Student: Which surface does this minibinder cover on its target, a PAAR motif-containing protein from Pseudomonas?

The target sequence is: MKGSQQAPYTNEASSELLSTLDKSPFTDRQLAEFSEEAVALIRQQQVHRKAHPAVAIFRLATDGSETRDGGVIQQGTTPLEITLENGQCVRVARVGDCAKYPDGSTAQIMTGAGQDNDHLALVGSLLSNGDQIINTPQAIGMFVLHDGISMKDDFLPVVEG

The 63-residue binder starts as: MRTVRLSEDFRFDDEEEVEEFIDALRDAGFDLDPDEIRRNANQYVAIFKIDFPNFLIAFLARR

The predicted pose of the binder on its target:
Amino acid sequence: MKGSQQAPYTNEASSELLSTLDKSPFTDRQLAEFSEEAVALIRQQQVHRKAHPAVAIFRLATDGSETRDGGVIQQGTTPLEITLENGQCVRVARVGDCAKYPDGSTAQIMTGAGQDNDHLALVGSLLSNGDQIINTPQAIGMFVLHDGISMKDDFLPVVEG
Amino acid sequence: MRTVRLSEDFRFDDEEEVEEFIDALRDAGFDLDPDEIRRNANQYVAIFKIDFPNFLIAFLARR
């Protein structure tokens, strides 16, 4: 998968990024301000993350995500928008939303995060013409795969020809 | 359809959103006191962005 100036983010995950996903971001000062119940949840999740560290990410595809064969996702239909670093908002797409190509043709997104996740489109989603979403303009919306915990069968399923 | 925006500093600013979050947590089997979440909603958003990002993303997208 390949980043670009307009959509620089992919599913590539360095060891540094993955280790960040496994760490609590809270300082001791912040933890002291949290309720006992919140701190207990954080501690429980630290134990869980040590047993099941992050091994992969799947970023949400949005308006402006690009496809391998030159399409661009447009007019996403989910209620979810993501605010970019420059202040612009992009709408998350889902299965059934379209890529638009320079020749004016379109293709539909066919795979995504699955039914339990409202069929959200992802970097890696397949299109009806055999194309694939390869990047996204946003960094913060993602699904995380943890070692030893499977995604459901309809999460980015293999589409057989 | 009600638009929901996710950002680095996302927080609930509507009591109805907090109640929807509480309902979603209960449905997913989290054993958390609703009054605790009401008092500390933004702490729980911060926790969930890090510890339960898959749940938070799915929750926000359903609305």

Tutor: It covers an exposed strand edge, a helical patch with nearby loops, and a largely hydrophobic stretch of sheet. The binder's first strand pairs with the edge at target Pro79 to Thr83, its second helix lies against target Phe26, Ala38 and Leu41, and its third helix meets target Leu60 and Phe143. All these structures are models, and every binding outcome is predicted from them rather than measured.

Student: What does the replacement F52L do? Binder Phe52 sits in a loop, against target Leu41 and Gln45.

Tutor: Predicted binding is essentially unchanged. Leucine keeps the contact with Gln45 and loses Leu41, so the aromatic ring seems dispensable here. The parent sequence, meaning the best design so far, changes only when a candidate improves on it, so Phe52 stays.

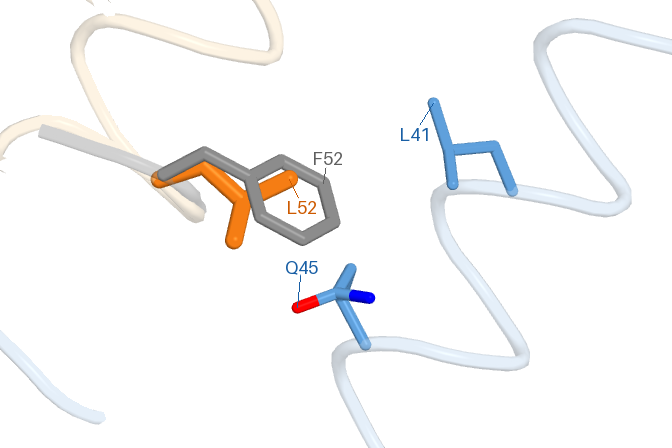
F52L beside target Leu41 and Gln45, with the old side chain gray, the new one orange and target residues blue. Here and below, any dashes link polar atoms that lie close in one sampled model; the text follows the consensus of the predictions, so the two can differ.

Student: And I47R? Ile47, in the binder's second helix, nestles among target Phe26, Ala38, Leu41 and Ile42.

Tutor: Predicted affinity falls sharply. The complex cannot be modeled reliably, so the new contacts are unknown. A long, charged side chain probably fits badly in a hydrophobic patch that offers nothing to replace the water around it.

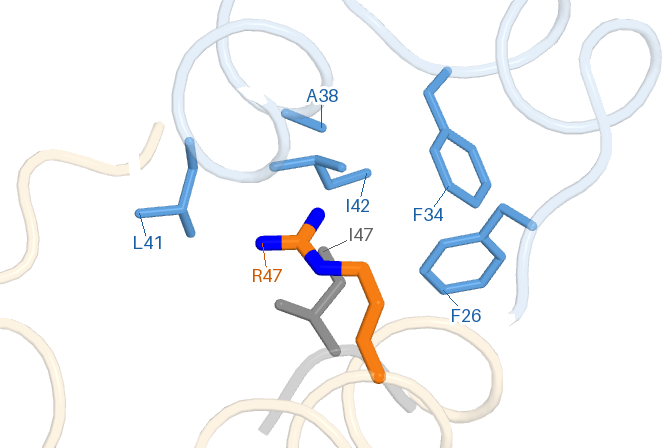
I47R among target Phe26, Phe34, Ala38, Leu41 and Ile42.

Student: In the binder's third helix, Ile57 rests on target Leu60, Gly141 and Phe143. What happens with I57G?

Tutor: There is a predicted loss, and the binder's placement becomes uncertain. Glycine removes the side chain that covers this patch and also tends to loosen helices; either effect could contribute.

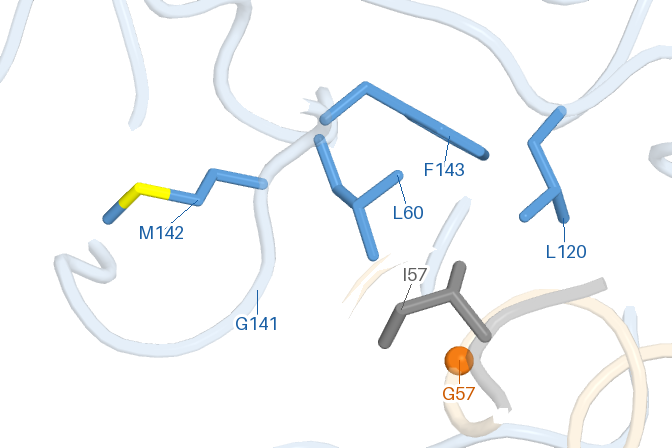
I57G near target Leu60, Gly141 and Phe143.

Student: On that same helix, Asn54 touches target Phe143 and hydrogen-bonds to the backbone of Val144. How does N54F fare?

Tutor: Predicted binding is reduced. No trustworthy arrangement emerges, but a phenylalanine side chain cannot make that hydrogen bond, and its ring may crowd the site.

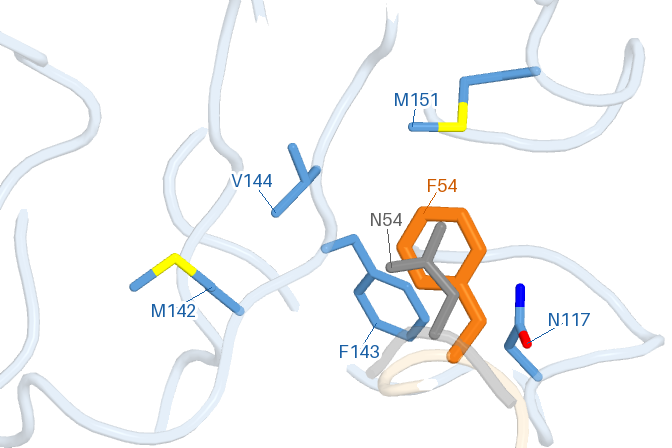
N54F near target Met142, Phe143 and Val144.

Student: What about N54T, which puts a small polar residue beside the same target Phe143 and Val144?

Tutor: Predicted affinity falls here too, again without a dependable structure. Bulk alone cannot explain both results. The likelier common cause is the loss of asparagine's amide, whose reach and geometry suit the target backbone.

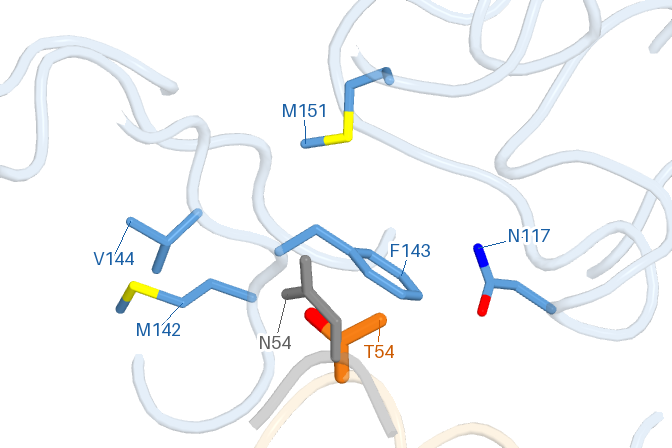
N54T near target Met142, Phe143 and Val144.

Student: Ile50, in the binder's second helix, leans on target Pro25. What follows from I50H?

Tutor: A large predicted gain. Histidine still touches Pro25 and adds hydrogen bonds to the target backbone at Thr20, Leu21 and Lys23. Its ring apparently preserves the packing while its nitrogens serve polar groups that isoleucine cannot. Nearby, binder Asp51 trades its salt bridge with target Arg49 for a backbone hydrogen bond. His50 joins the parent sequence.

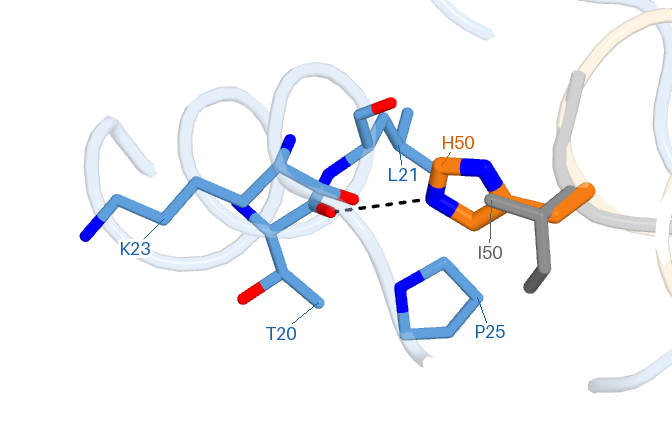
I50H with target Thr20, Leu21, Lys23 and Pro25.

Student: How about V4R+A46K+D51P? Binder Val4 pairs with target Pro79 and Glu81 through its backbone and touches Leu80. In the second helix, Ala46 meets target Phe26, while Asp51 contacts target Gln45 and Arg49.

Tutor: Predicted binding is greatly reduced. Arg4 keeps the strand pairing but loses Leu80, Lys46 still meets Phe26, and Pro51 keeps Gln45 without the bond to Arg49. Proline may distort the helix, and the new charges may sit poorly by hydrophobic residues, but these effects cannot be separated.

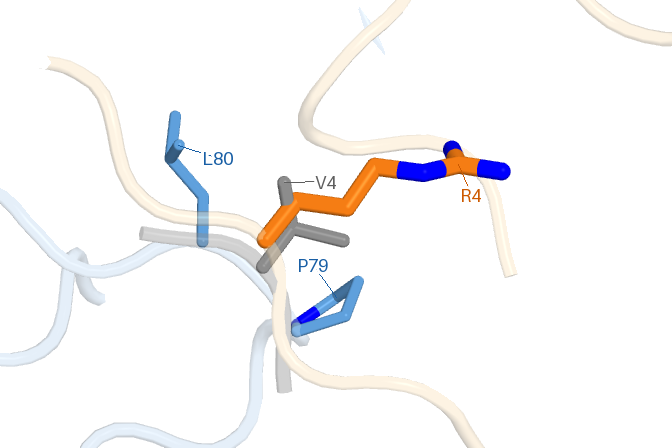
V4R beside target Pro79 and Leu80.

Student: Gln43, in the binder's second helix, lies against target Phe34 and hydrogen-bonds to the backbone of Ser35. What does Q43L give?

Tutor: A steep fall in predicted affinity. Leucine retains the Phe34 contact but cannot make the hydrogen bond, which suggests that the polar tip matters. New contacts from binder Leu32 and Asp33 to target Glu37 do not make up for it.

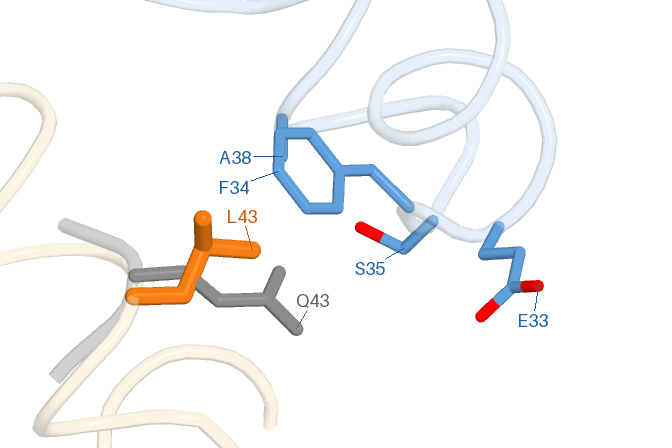
Q43L with target Glu33, Phe34, Ser35 and Ala38.

Student: And T3I+D51S+R62K? In the binder's loops, Thr3 touches target Glu81 and hydrogen-bonds to Arg91, while Arg62 bonds to the backbone of target Asp116 and touches Asp118. Binder Asp51 meets target Gln45 and Arg49.

Tutor: Predicted binding stays about level, so the parent sequence stands. Ile3 gives up the hydrogen bond but lies against target Pro79, Glu81 and Arg91. Ser51 and Lys62 reproduce the earlier contacts, which may be why so little changes.

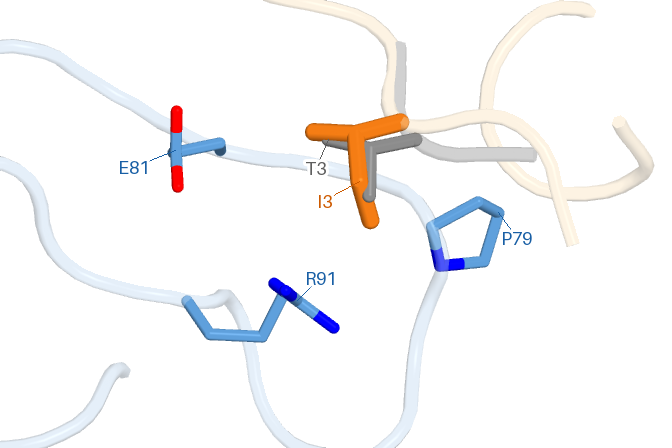
T3I beside target Pro79, Glu81 and Arg91.

Student: What of E36D+P53R+R63Q? Glu36, in the binder's second helix, hydrogen-bonds to target Ser35 and touches the similarly charged Glu37. Pro53, in the third helix, grazes target Met142 and Val144, and the terminal Arg63 just reaches target Pro79.

Tutor: There is no clear predicted gain or loss. Asp36 keeps the Ser35 bond and remains near Glu37's charge, and Gln63 stays peripheral. Arg53 rests on Met142 and bonds to the backbone of target Ile140, so added contacts need not mean a better candidate.

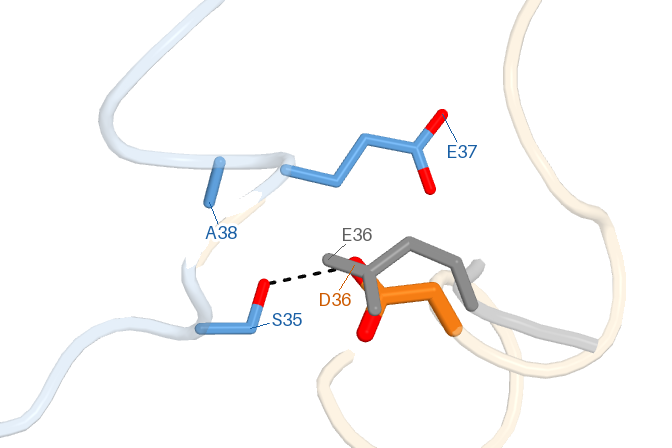
E36D near target Ser35, Glu37 and Ala38.

Student: Consider D51E+F52L+A61K. Binder Asp51 contacts target Gln45 and Arg49, Phe52 covers target Leu41 and Gln45, and Ala61, in the third helix, sits against target Leu120.

Tutor: The predicted loss is large. Glu51 only brushes Gln45, Leu52 has no lasting contact, and Lys61 leaves Leu120 and skims target Asp116. Binder Thr3 and Asn54 also lose their hydrogen bonds to the target. F52L alone is tolerated in the starting design, so suspicion falls on the other replacements or the combination; lysine may be too large and polar for alanine's place.

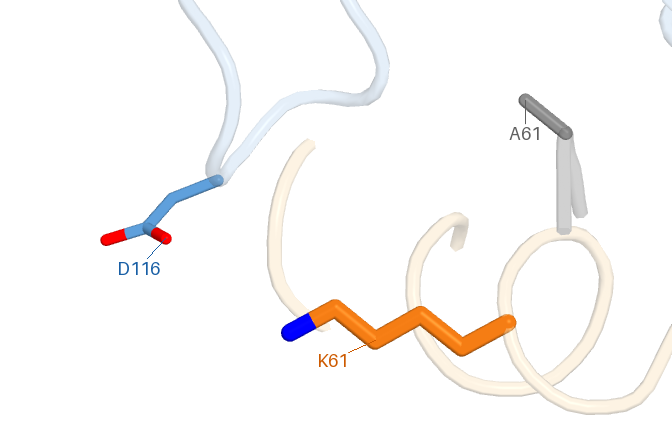
A61K near target Asp116, with the old binder laid onto the new pose.

Student: What happens with T3S+Y44R+A58K? Binder Thr3 contacts target Glu81 and Arg91. Tyr44, in the second helix, lies on target Ala38 and Leu41 and bonds to Ala38's backbone, and Ala58, in the third, touches target Asn117.

Tutor: Predicted affinity falls a long way, and no reliable bound structure results. Stripping tyrosine from the hydrophobic patch is a plausible cause, though this candidate does not isolate it.

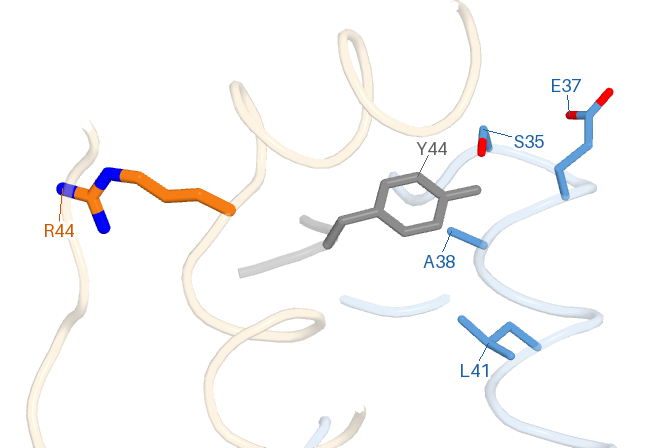
Y44R near target Ala38 and Leu41, with the variant laid onto the earlier design's pose.

Student: How does Q43M do, where binder glutamine meets target Phe34 and the Ser35 backbone?

Tutor: Predicted binding is strongly reduced. Methionine touches target Phe34 and Ala38 but lacks the hydrogen bond. Binder Tyr44 also loses its bond to Ala38, and Ile47 its contact with target Leu41. As with leucine, hydrophobic contact seems a poor substitute for the amide.

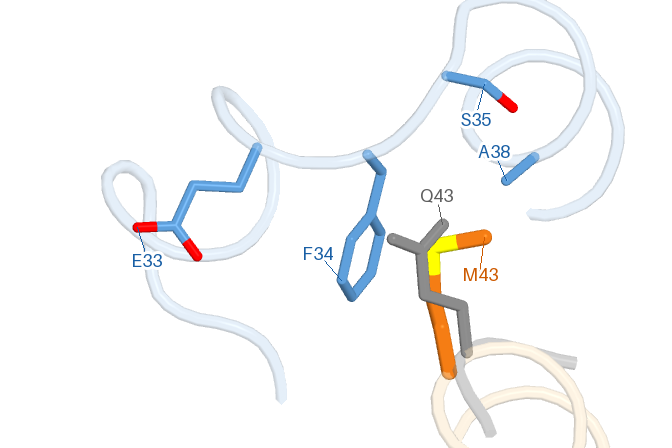
Q43M with target Glu33, Phe34, Ser35 and Ala38.

Student: And E36D alone, shortening the binder side chain that contacts target Ser35 and Glu37?

Tutor: Predicted affinity hardly moves. Aspartate no longer presses against Glu37, but both the Ser35 bond and the nearby like charge remain, probably leaving the balance much the same.

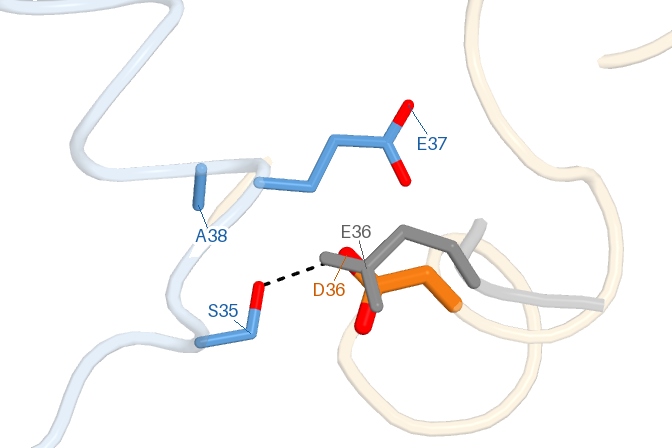
E36D beside target Ser35, Glu37 and Ala38.

Student: What about R62K alone, where binder arginine bonds to the target's Asp116 backbone and touches Asp118?

Tutor: It leaves predicted binding about the same. Lysine keeps the hydrogen bond and drops the Asp118 contact, which appears to contribute little.

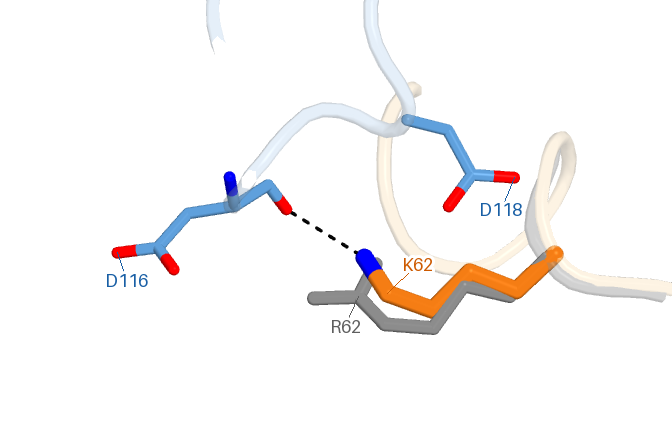
R62K beside target Asp116 and Asp118.

Student: How does T3I+E36D+L56F turn out? Binder Thr3 contacts target Glu81 and Arg91, Glu36 contacts target Ser35 and Glu37, and Leu56, in the third helix, has no persistent contact with the target.

Tutor: Predicted binding is improved, and all three replacements enter the parent sequence. Ile3 lies against target Pro79 and Glu81, Asp36 keeps the Ser35 bond, and Phe56 still makes no steady contact. Elsewhere, binder Phe48, Pro53 and Leu60 gain contacts with target Leu41, Val144 and Leu80, respectively. Phe56 might adjust the binder's internal packing, since the other two appear in neutral candidates, but without L56F alone the credit belongs to the combination.

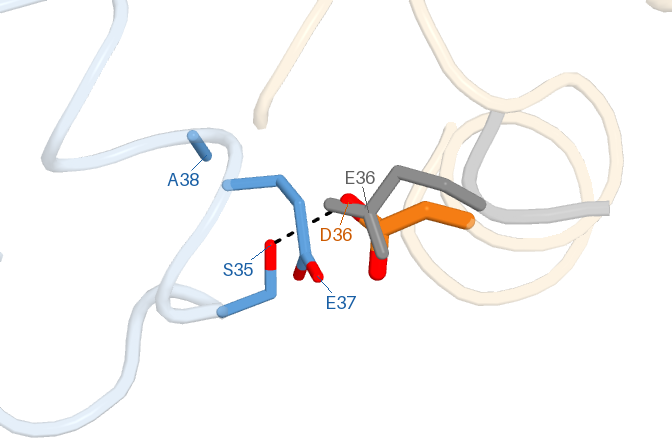
E36D with target Ser35, Glu37 and Ala38.

Student: What does D36N+Q43W+F48W do to the binder's second helix? Asp36 bonds to target Ser35, Gln43 now bonds to the target backbone at Glu33 and Ser35 while touching Phe34, and Phe48 meets target Leu41.

Tutor: It brings a large predicted loss, with no dependable placement of the binder. Losing Gln43 fits the leucine and methionine results, although crowding by either tryptophan, or the change at position 36, could contribute.

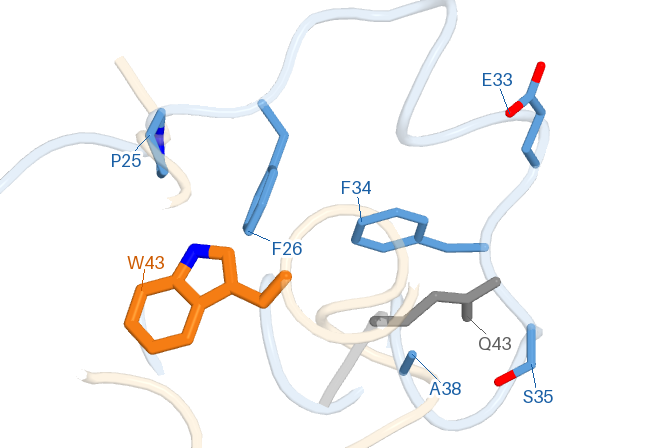
Q43W near target Glu33, Phe34 and Ser35, with the variant laid onto the earlier design's pose.

Student: In this parent sequence, binder Arg62 only grazes target Asp116 and Asp118. What does R62K do here?

Tutor: Predicted binding is effectively unchanged, so Arg62 stays. Lysine forms hydrogen bonds with both aspartates, each involving backbone, and rests against Asp118. The contacts do not explain why no gain follows.

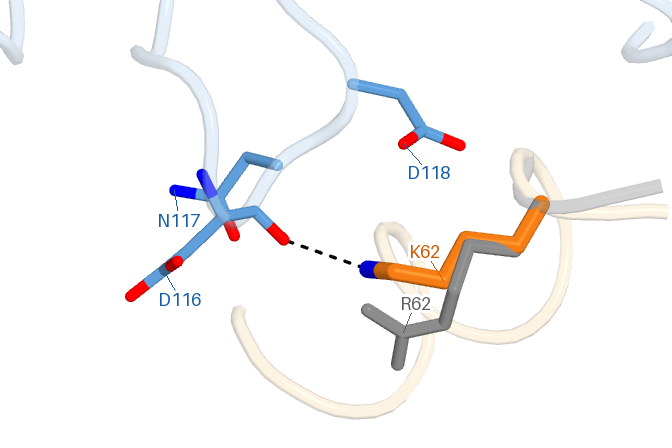
R62K with target Asp116, Asn117 and Asp118.

Student: Which design comes out best overall?

Tutor: The one carrying T3I+E36D+I50H+L56F. Its predicted binding is greatly improved over the start, and its interface is modeled with confidence.

Its sequence is: MRIVRLSEDFRFDDEEEVEEFIDALRDAGFDLDPDDIRRNANQYVAIFKHDFPNFFIAFLARR

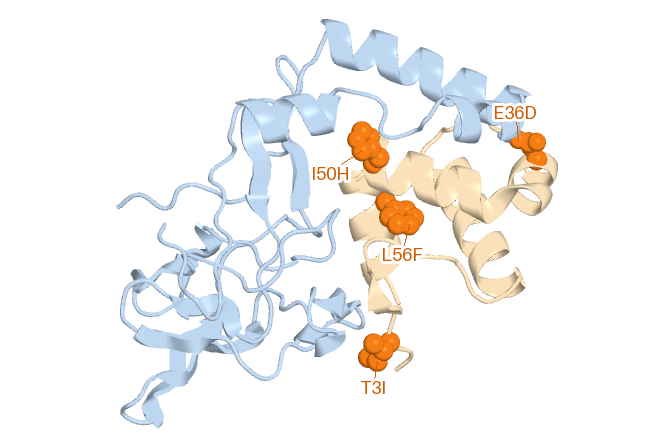
The whole final complex, with the target pale blue, the binder pale orange and the side chains changed by T3I+E36D+I50H+L56F as orange spheres.

Student: So what does this target want from a binder?

Tutor: The predictions favor hydrophobic packing bordered by side chains that hydrogen-bond to the target's backbone. Binder Ile47 fills the patch around target Phe26 and Leu41, probably helped by Tyr44, and Ile57 covers target Leu60 and Phe143. For the backbone bonds, they favor glutamine at binder position 43, asparagine at 54 and histidine at 50, the clearest single gain. Binder Val4 and Leu6 supply the strand pairing, while Ile3, Asp36 and Phe56 are favored as a set.

Binder positions 36, 52 and 62 tolerate conservative replacements. The predictions argue against arginine at 47, glycine at 57, and giving up the amides at 43 and 54. Proline at 51 and positive charges at 4, 44, 46, 58 or 61 also deserve caution, though that evidence comes only from combined replacements.